Student: The target is an addiction module antitoxin from Methylobacterium: MPLETVPWDIVDSLDTPERVALYLEAVLEEGDPALLAAALGDVARAQGMTQIAKETGLSRETLYRTLSDKGNPQLATLMAVLKSLGLKLTVAPVTGAA

The starting antibody Fv, numbered sequentially along each chain, is: VH: QVQLQESGPGLVKPSETLSLTCTVSGFSIIFHFMHWVRQAPGKGLEWLGVILFNFLIEYNTPFTSRLTISVDTSKNQFSLKLSSVTAADTAVYYCARRKRMVLDHWGQGTLVTVSS VL: EIVLTQSPDFQSVTPKEKVTITCRASQSVSNYLHWYQQKPDQSPKLLIKHASTLESGIPSRFSGSGSGTDFTLTINSLEAEDAATYYCQQSVGRLATFGQGTKLEIK

Folding the sequences together gives this model.
């Protein structure tokens, strides 16, 4: 076989709760809502969009649209998606000057 | 202070593997998307790929068959390997950190020449 | 794949002139478009982030505008040290796509 490697699919790499948490933490450091929405879409596809749809009460079409770089999920949607992923929303003080 | 420094051989023979390491200080790489970018002499910037930890990697399409990016979190380093090099791979290679959607810190760059 | 096309590729300019460089994206990048300056034998240096926000320490003669697919970097009253190559870069998702560069030369 040739030396060609298959490109990574982010969804295939999000296969443990630890990797999901690390990914979302890195995304949160970017401070960008559109990137966060898209990253939640990546995680939802990795977990199974059908299960997320059931737990959030949203259609699969709505989830694909809402959890994209052009989406703006409502807070209730965000909290429901995090809960279905086994995650919770917490807050901590921002450390440092910036 | 945030610093990135590329290191590795400056001369590589055709068909061999180019190998570089970026050593990082002033922050931990585990929460940042880390990038490799190169620039052939007299040419523009060419993005090579990005890594978060050892599991979240994306490569620029022309390089997917030859490029490997990896990280050693215990040493706060990440590395690039480019196999089967040719003269077209002669370039200055930069590592860079992404923060808040921008490449805010770059290494000084290291010239790698591919020559027989 | 998003392609960034800069114009012009090269421009010879006189000090104190106003200089305009454009960057066009093949599809919308919203405001995730950034500008870098690179002087000979140096690493790129961030000038403008998110289309229009000036990076700390960058002179106010630099400004950026645009959104979506069409972006502009403007240098008001060019100075000799502004001779450099300028790159636009988009950051949608996890990527870092660059334009081909615009070289400004004094005189």
């Amino acid at each position: 076989m040739p030396l060609e490697t298959v490109p990574w699919d982010i969804v295939d790499s999000l296969d443990t709760p630890e990797r999901v948490a690390l990914y979302l933490e890195a995304v949160l450091e970017e401070g960008d809502p559109a990137l966060l929405a898209a990253a939640l879409g990546d995680v939802a596809r990795a977990q199974g969009m059908t299960q997320i749809a059931k737990e959030t009460g949203l259609s699969r079409e709505t989830l694909y649209r809402t959890l994209s770089d052009k989406g703006n999920p409502q807070l209730a949607t965000l909290m429901a998606v995090l809960k279905s992923l086994g995650l919770k929303l917490t807050v901590a003080p921002v450390t440092g000057a910036a | 202070q945030v610093q990135l420094q590329e290191s590795g051989p400056g001369l590589v023979k055709p068909s061999e593997t180019l190998s570089l390491t970026c050593t990082v200080s002033g922050f931990s790489i585990i929460f940042h998307f880390m990038h490799w970018v190169r620039q052939a002499p007299g040419k523009g910037l060419e993005w090579l790929g990005v890594i978060l930890f050892n599991f979240l990697i994306e490569y620029n399409t022309p390089f997917t068959s030859r490029l490997t990016i990896s990280v050693d979190t215990s040493k706060n380093q990440f590395s690039l390997k480019l196999s089967s090099v040719t003269a077209a791979d002669t370039a200055v290679y930069y590592c860079a950190r992404r923060k808040r959607m921008v490449l805010d810190h770059w290494g000084q760059g290291t010239l790698v020449t591919v020559s027989s | 794949e998003i392609v960034l096309t800069q114009s012009p590729d090269f421009q010879s300019v006189t000090p104190k002139e106003k200089v305009t460089i454009t960057c066009r994206a093949s599809q919308s990048v919203s405001n995730y478009l950034h500008w870098y300056q690179q002087k000979p034998d140096q690493s790129p240096k961030l000038l403008i982030k998110h289309a229009s926000t000036l990076e700390s320490g960058i002179p106010s003669r630099f400004s950026g505008s645009g959104s979506g697919t069409d972006f502009t970097l403007t240098i008001n009253s060019l100075e000799a040290e502004d001779a450099a190559t300028y790159y636009c870069q988009q950051s949608v998702g996890r990527l870092a796509t660059f334009g081909q560069g615009t070289k400004l030369e004094i005189k």

Tutor: Every structure and binding outcome here is predicted, not measured.

Student: What do heavy-chain N54M and F55Q do to binding?

Tutor: Predicted binding weakens, so the start remains the baseline. Heavy-chain Asn54 in CDR-H2 has no stable contact, but neighbouring Phe55 rests against target Ser13, Arg19 and Leu22, its backbone hydrogen-bonding to Ser13. The mutant cannot be placed reliably. Polar glutamine may suit that patch poorly, though either mutation could be responsible.

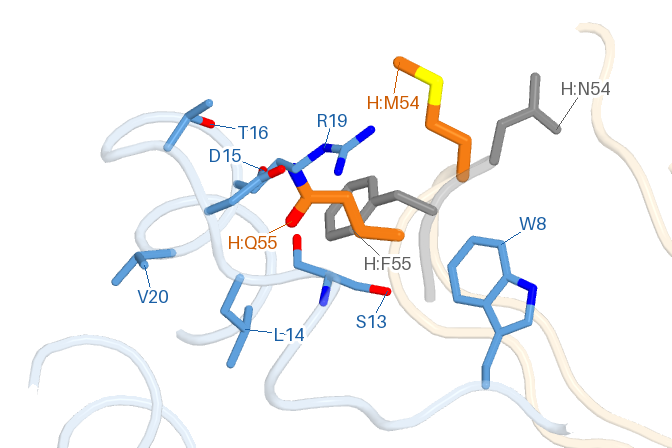
Heavy-chain F55Q and N54M are overlaid on the baseline pose, old side chains gray and new ones orange, with target residues including Ser13 and Arg19 in blue. Only one of the repeated predictions is pictured each time, with dashes for its possible hydrogen bonds; only those that persist from model to model count as bonds in the text.

Student: With heavy-chain K99R and light-chain R94Y, is binding tighter than the baseline's?

Tutor: Yes, it is predicted to be tighter, and both mutations carry forward. In CDR-H3, Lys99 only grazes target Glu30, whereas Arg99 contacts target Ala98 and hydrogen-bonds to its backbone. In CDR-L3, Tyr94 keeps arginine's hydrogen bond to target Tyr23 and trades contact with Ile10 for Trp8, Tyr23, Val27 and Leu35. Heavy-chain Glu58 also meets target Trp8. A ring plausibly suits this hydrophobic patch, but neither mutation is tested alone.

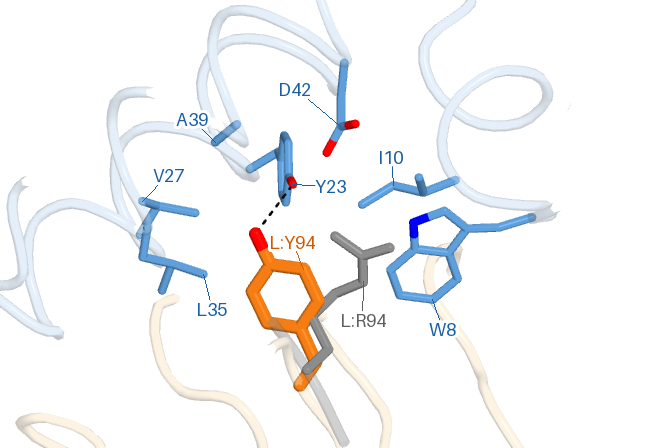
Light-chain R94Y is shown with target Trp8, Tyr23, Val27 and Leu35.

Student: Are heavy-chain F33L and F55H favourable or unfavourable?

Tutor: Strongly unfavourable in the prediction. Heavy-chain Phe33 in CDR-H1 covers target Ala26 and Val27, while heavy-chain Phe55 meets target Ser13, Arg19 and Leu22. No trustworthy complex emerges; a smaller leucine and a more polar histidine may loosen the packing against these helical residues.

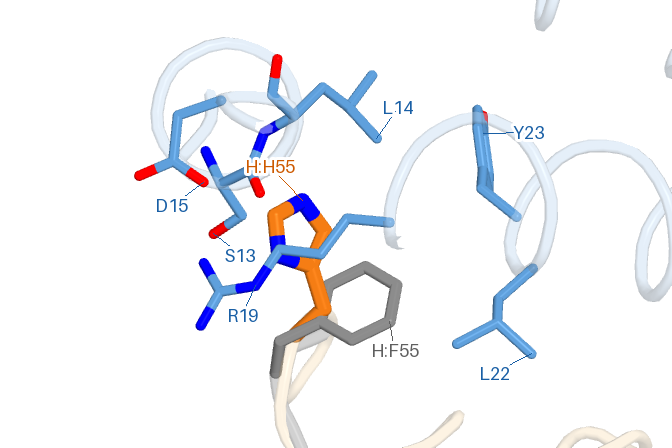
Heavy-chain F55H is overlaid on the baseline pose beside target Ser13, Arg19 and Leu22.

Student: What follows from heavy-chain M101K with light-chain G93L?

Tutor: Modelled binding becomes far weaker. Heavy-chain Met101 lies against target Glu30 and Asp32, with a backbone hydrogen bond to Glu30, and light-chain Gly93 just brushes target Leu35. Lysine looks attractive beside two acids, so charge alone doesn't explain this. Leucine might crowd the light-chain loop, but the mutant's placement is uncertain.

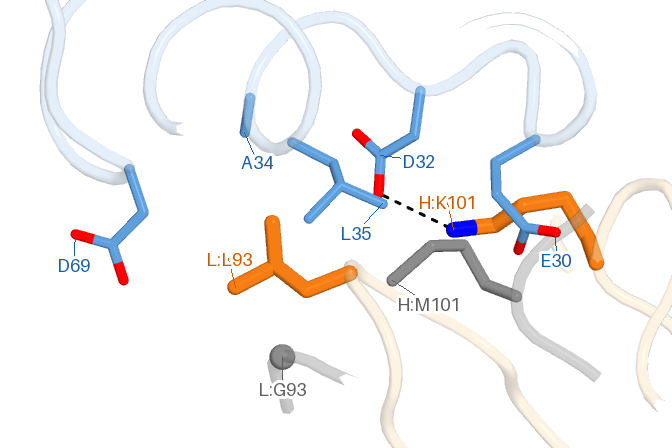
Heavy-chain M101K and light-chain G93L appear with target Glu30, Asp32 and Leu35.

Student: Does the mutant with heavy-chain R99M and light-chain Y94V bind more tightly?

Tutor: No, predicted binding is much weaker, with no dependable pose. Methionine's side chain cannot replace heavy-chain Arg99's hydrogen bond to the target's Ala98 backbone. Valine lacks both light-chain Tyr94's reach across the hydrophobic patch and a hydroxyl for target Tyr23. Either loss could matter.

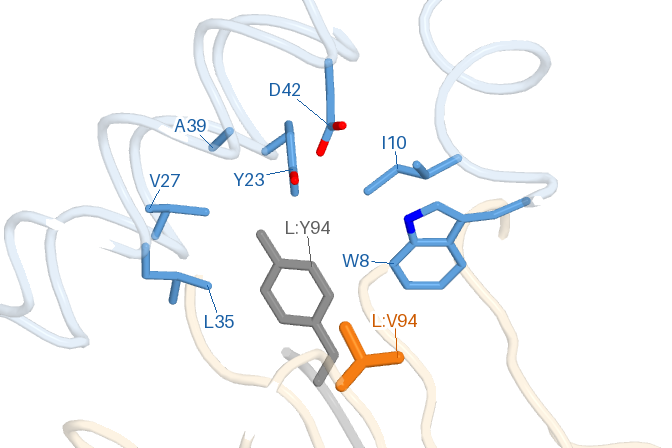
Light-chain Y94V is overlaid on the baseline pose near target Trp8, Tyr23 and Leu35.

Student: Do heavy-chain E58T and R98S help or hurt?

Tutor: They are predicted to hurt badly. In the baseline, heavy-chain Glu58 touches target Trp8, and heavy-chain Arg98 forms a salt bridge with target Glu30. The new contacts are uncertain, but both replacements are shorter, and serine has no charge to pair with the acid.

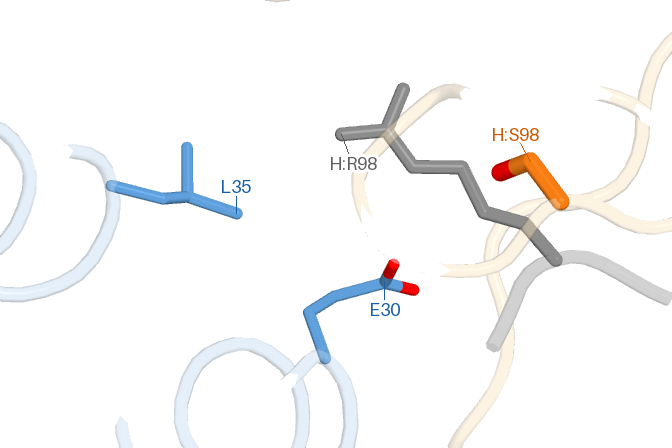
Heavy-chain R98S is shown with target Glu30 and Leu35.

Student: How do heavy-chain R100K and light-chain Y94V affect binding?

Tutor: Computed binding falls sharply, leaving the pose unresolved. Heavy-chain Arg100 only skims target Glu29 and Glu30, and lysine preserves its charge. Suspicion therefore falls on losing light-chain Tyr94's ring and hydrogen bond, although Y94V again has a partner.

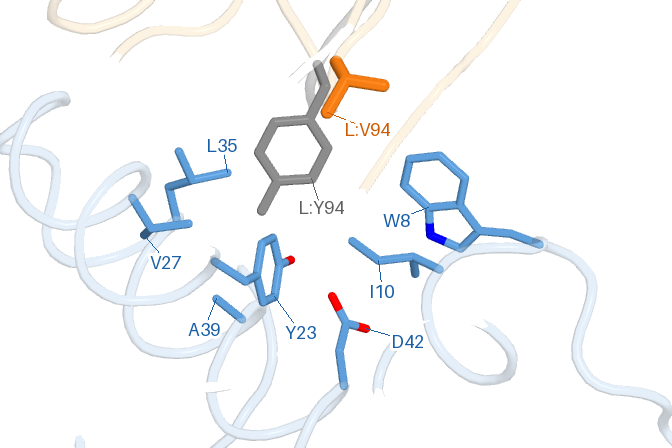
Light-chain Y94V is superimposed on the baseline pose beside target Tyr23, Val27 and Leu35.

Student: Do heavy-chain R99F and R100G tighten binding?

Tutor: No, it is expected to be far weaker. Heavy-chain Arg99 bonds to target Ala98, and heavy-chain Arg100 sits near target Glu29 and Glu30. The mutant has no reliable placement. Removing two positive charges beside those acids may be costly, and glycine may make CDR-H3 floppier.

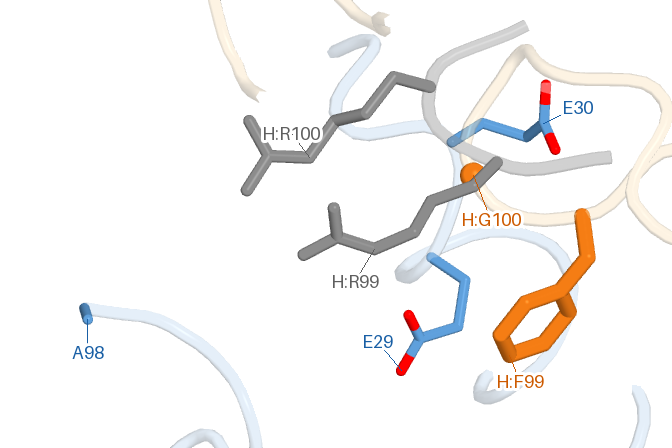
Heavy-chain R99F and R100G appear with target Glu29, Glu30 and Ala98.

Student: Is heavy-chain F55L with light-chain Y94F favourable or unfavourable?

Tutor: Very unfavourable for predicted binding, with no convincing complex. Leucine stays hydrophobic but changes the shape facing target Ser13, Arg19 and Leu22. Phenylalanine keeps light-chain Tyr94's ring but drops the hydroxyl that can bond to target Tyr23. Conservative mutations can still remove something specific.

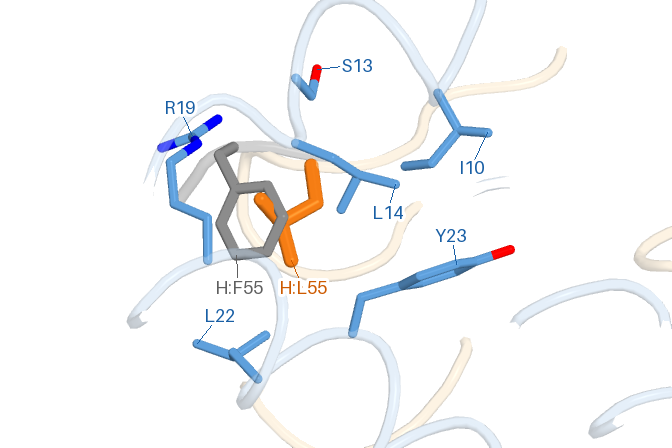
Heavy-chain F55L is shown with target Ser13, Arg19, Leu22 and Tyr23.

Student: What is the consequence of heavy-chain M101A and light-chain Y94W?

Tutor: Predicted binding becomes much weaker. Alanine removes most of the side chain lying against target Glu30 and Asp32, while tryptophan may be too bulky for tyrosine's place by target Tyr23 and Val27. Without a credible pose, both explanations remain guesses.

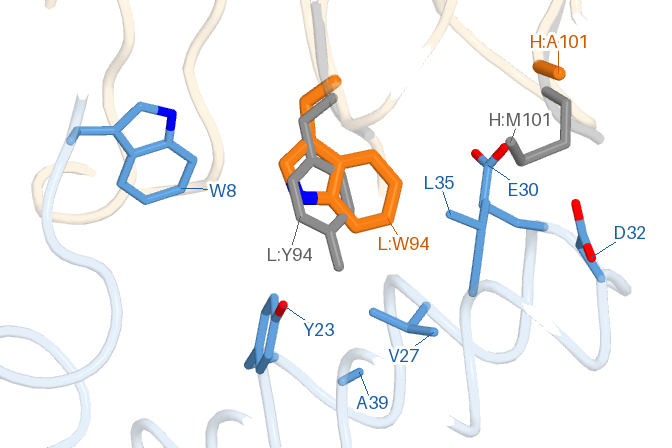
Light-chain Y94W and heavy-chain M101A appear with target Tyr23, Val27, Glu30 and Asp32.

Student: Does heavy-chain L52V with light-chain Y94W bind more tightly than the baseline?

Tutor: No, modelled binding is far weaker and the arrangement uncertain. Heavy-chain Leu52 in CDR-H2 contacts target Tyr23 and Ala26, which valine may struggle to reach. Tryptophan now fares poorly with different partners, suggesting that light-chain position 94 needs more than aromatic bulk.

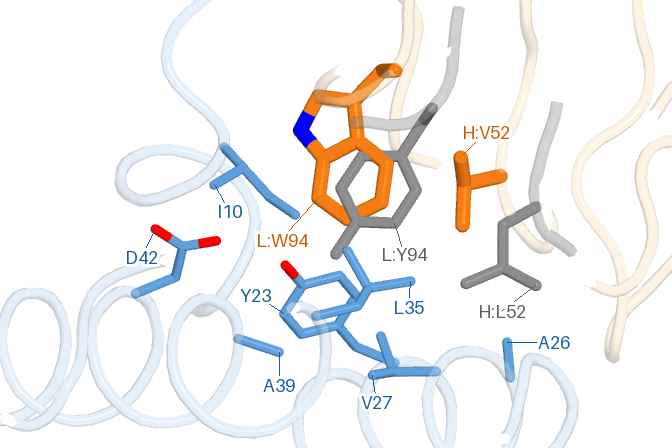
Light-chain Y94W and heavy-chain L52V are shown with target Tyr23, Ala26 and Val27.

Student: How would you rate heavy-chain G26L with light-chain Y94F?

Tutor: As strongly unfavourable in the prediction, which settles on no pose. Heavy-chain Gly26 in CDR-H1 has no consistent target contact, pointing toward light-chain Tyr94's bond to target Tyr23 as the important loss. Still, replacing glycine can distort a loop without touching the target.

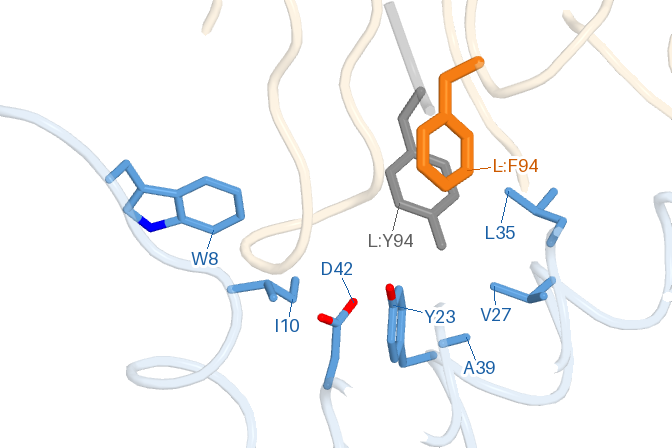
Light-chain Y94F appears with target Trp8, Tyr23, Val27 and Leu35.

Student: What happens when heavy-chain M101K accompanies light-chain Y94F?

Tutor: Computed binding drops steeply. The mutations alter the side chain against target Glu30 and Asp32 and remove the hydroxyl facing target Tyr23; the new contacts cannot be read reliably. Every Y94F pairing so far does badly, which supports a role for that hydroxyl without isolating it.

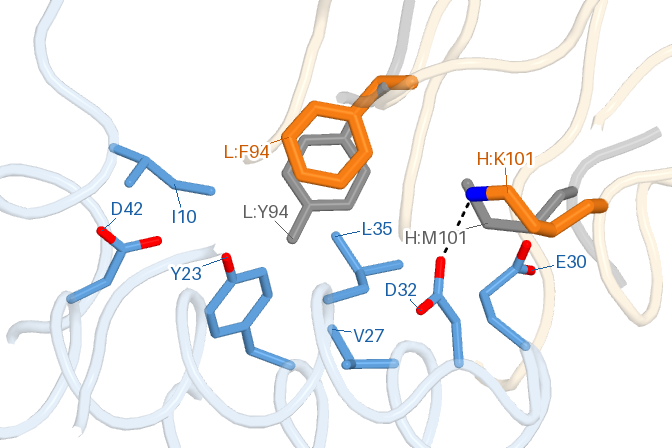
Light-chain Y94F and heavy-chain M101K are shown with target Tyr23, Glu30 and Asp32.

Student: Is binding tighter with heavy-chain F33R and R100H?

Tutor: No, it is predicted to be much weaker, with no secure placement. Heavy-chain Phe33 covers nonpolar target Ala26 and Val27, where burying arginine's charge would probably be costly. Histidine also removes most of the positive charge that heavy-chain Arg100 holds near target Glu29 and Glu30.

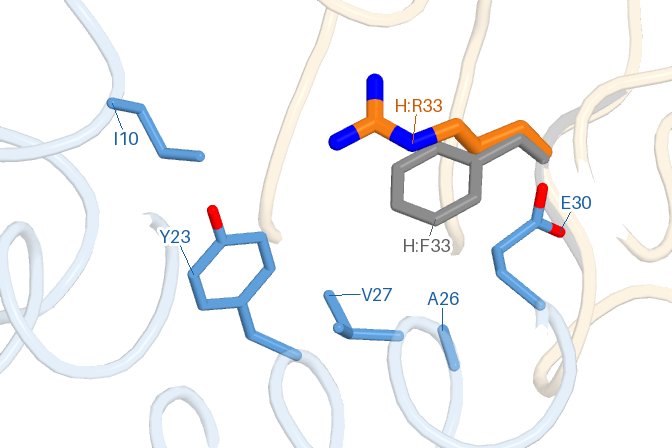
Heavy-chain F33R is overlaid on the baseline pose near target Ala26, Val27 and Glu30.

Student: Are heavy-chain N54D and F55V favourable or unfavourable?

Tutor: Favourable for predicted binding, and this mutant becomes the baseline. Where heavy-chain Asn54 has no lasting contact, Asp54 forms a salt bridge with target Arg19. Heavy-chain Val55 packs against target Arg19 and Tyr23, versus Ser13, Arg19 and Leu22 for phenylalanine, and makes backbone hydrogen bonds to target Trp8 and Ser13.

Nearby, heavy-chain Ile30 and Leu52 gain target Leu22, and heavy-chain Ile57 replaces Glu58 against target Trp8. Heavy-chain Leu56 loses target Tyr23, and light-chain Tyr94 loses target Val27. The charge pair and a resettled loop may both help; their effects cannot be separated.

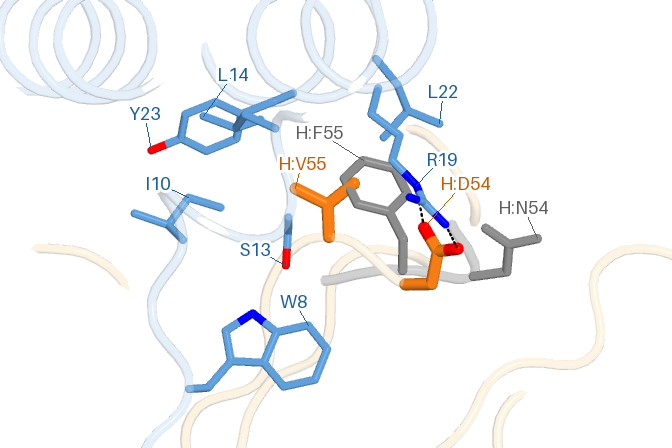
Heavy-chain F55V and N54D appear with target Trp8, Ser13, Arg19 and Tyr23.

Student: What effect do heavy-chain F33N and R98N have?

Tutor: Expected binding becomes far weaker. Heavy-chain Phe33 now contacts target Ala26, Val27 and Glu30, and heavy-chain Arg98 pairs with that same glutamate. The mutant's pose is doubtful, but asparagine offers neither a broad nonpolar face nor a positive charge.

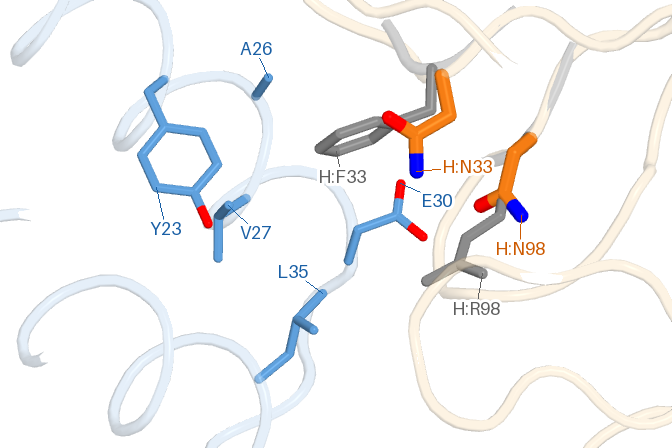
Heavy-chain F33N and R98N are overlaid on the baseline pose beside target Ala26, Val27 and Glu30.

Student: Does the heavy-chain F31R and M101L mutant bind more tightly?

Tutor: Yes, in the prediction it does, and both mutations join the baseline. Heavy-chain Phe31 rests on target Leu22 and Glu25, whereas arginine merely brushes target Glu25, Ala26 and Glu29. Heavy-chain Leu101 keeps the backbone hydrogen bond to target Glu30 and the contact with Asp32, but loses methionine's packing against Glu30. Heavy-chain His32 gains target Glu29, and heavy-chain Phe33 gains target Tyr23. Arginine may complement the acidic surface, though the contacts don't clearly explain the improvement.

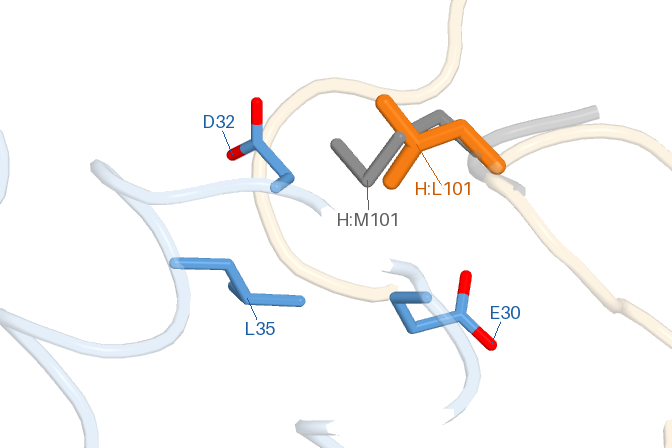
Heavy-chain M101L is shown with target Glu30, Asp32 and Leu35.

Student: Do heavy-chain R31Y and F33H work for or against binding?

Tutor: Heavily against, by prediction, so the baseline stands. Heavy-chain Arg31 makes only glancing contacts, while heavy-chain Phe33 spans target Tyr23, Ala26, Val27 and Glu30. No reliable complex emerges. Histidine may be too polar for that patch, and losing arginine's charge could contribute.

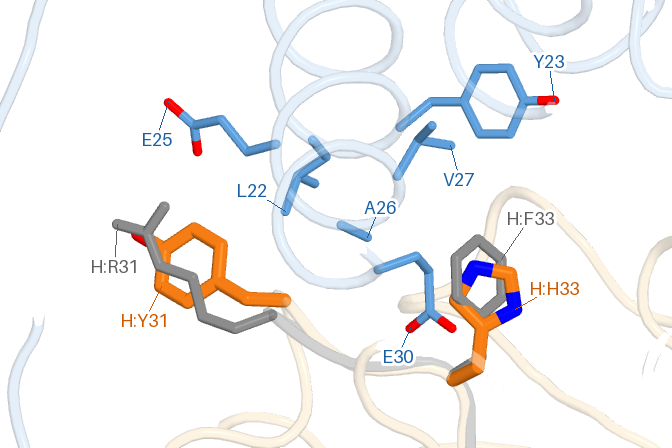
Heavy-chain F33H and R31Y are overlaid on the baseline pose near target Tyr23, Glu25, Ala26 and Val27.

Student: Which design is best overall?

Tutor: The one carrying heavy-chain F31R, N54D, F55V, K99R and M101L with light-chain R94Y. Its predicted binding is far better than the start's, and its interface is confidently modelled: VH: QVQLQESGPGLVKPSETLSLTCTVSGFSIIRHFMHWVRQAPGKGLEWLGVILFDVLIEYNTPFTSRLTISVDTSKNQFSLKLSSVTAADTAVYYCARRRRLVLDHWGQGTLVTVSS VL: EIVLTQSPDFQSVTPKEKVTITCRASQSVSNYLHWYQQKPDQSPKLLIKHASTLESGIPSRFSGSGSGTDFTLTINSLEAEDAATYYCQQSVGYLATFGQGTKLEIK

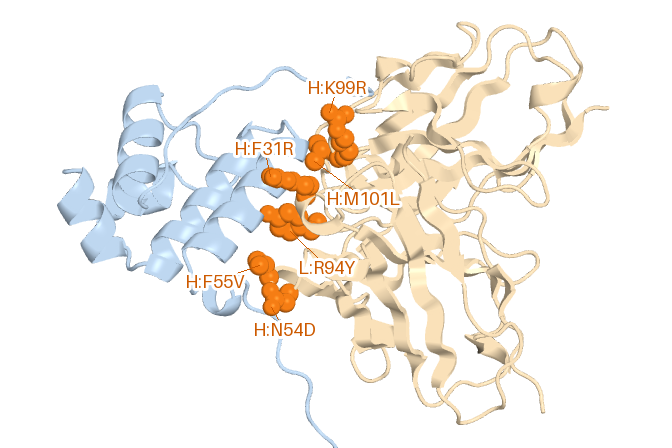
The whole final complex shows the target in pale blue and the binder in pale orange, with side chains that differ from the start as orange spheres.

Student: What does this target want from a binder?

Tutor: The predictions favour nonpolar cover for the target's helical Leu22, Tyr23, Ala26 and Val27, supplied by heavy-chain Ile30, Phe33, Leu52, Phe53 and Val55. Heavy-chain Leu56 and Ile57 extend it to target Ile10 and Trp8. At light-chain position 94 they favour tyrosine, which hydrogen-bonds to target Tyr23 and, in the final design, also contacts Val27 and Leu35.

Around that core they favour complementary charges: heavy-chain Asp54 for target Arg19, heavy-chain Arg98 for target Glu30, and heavy-chain Arg99, which ends up paired with target Glu29. Heavy-chain Leu101 and light-chain Tyr32 lie against target Asp32, the tyrosine adding a hydrogen bond.

They argue against replacing heavy-chain Phe33 or light-chain Tyr94, even with similar residues, against stripping arginines from CDR-H3, and against lysine or alanine at heavy-chain position 101. Because every mutant carries two mutations, each single-position preference remains an inference.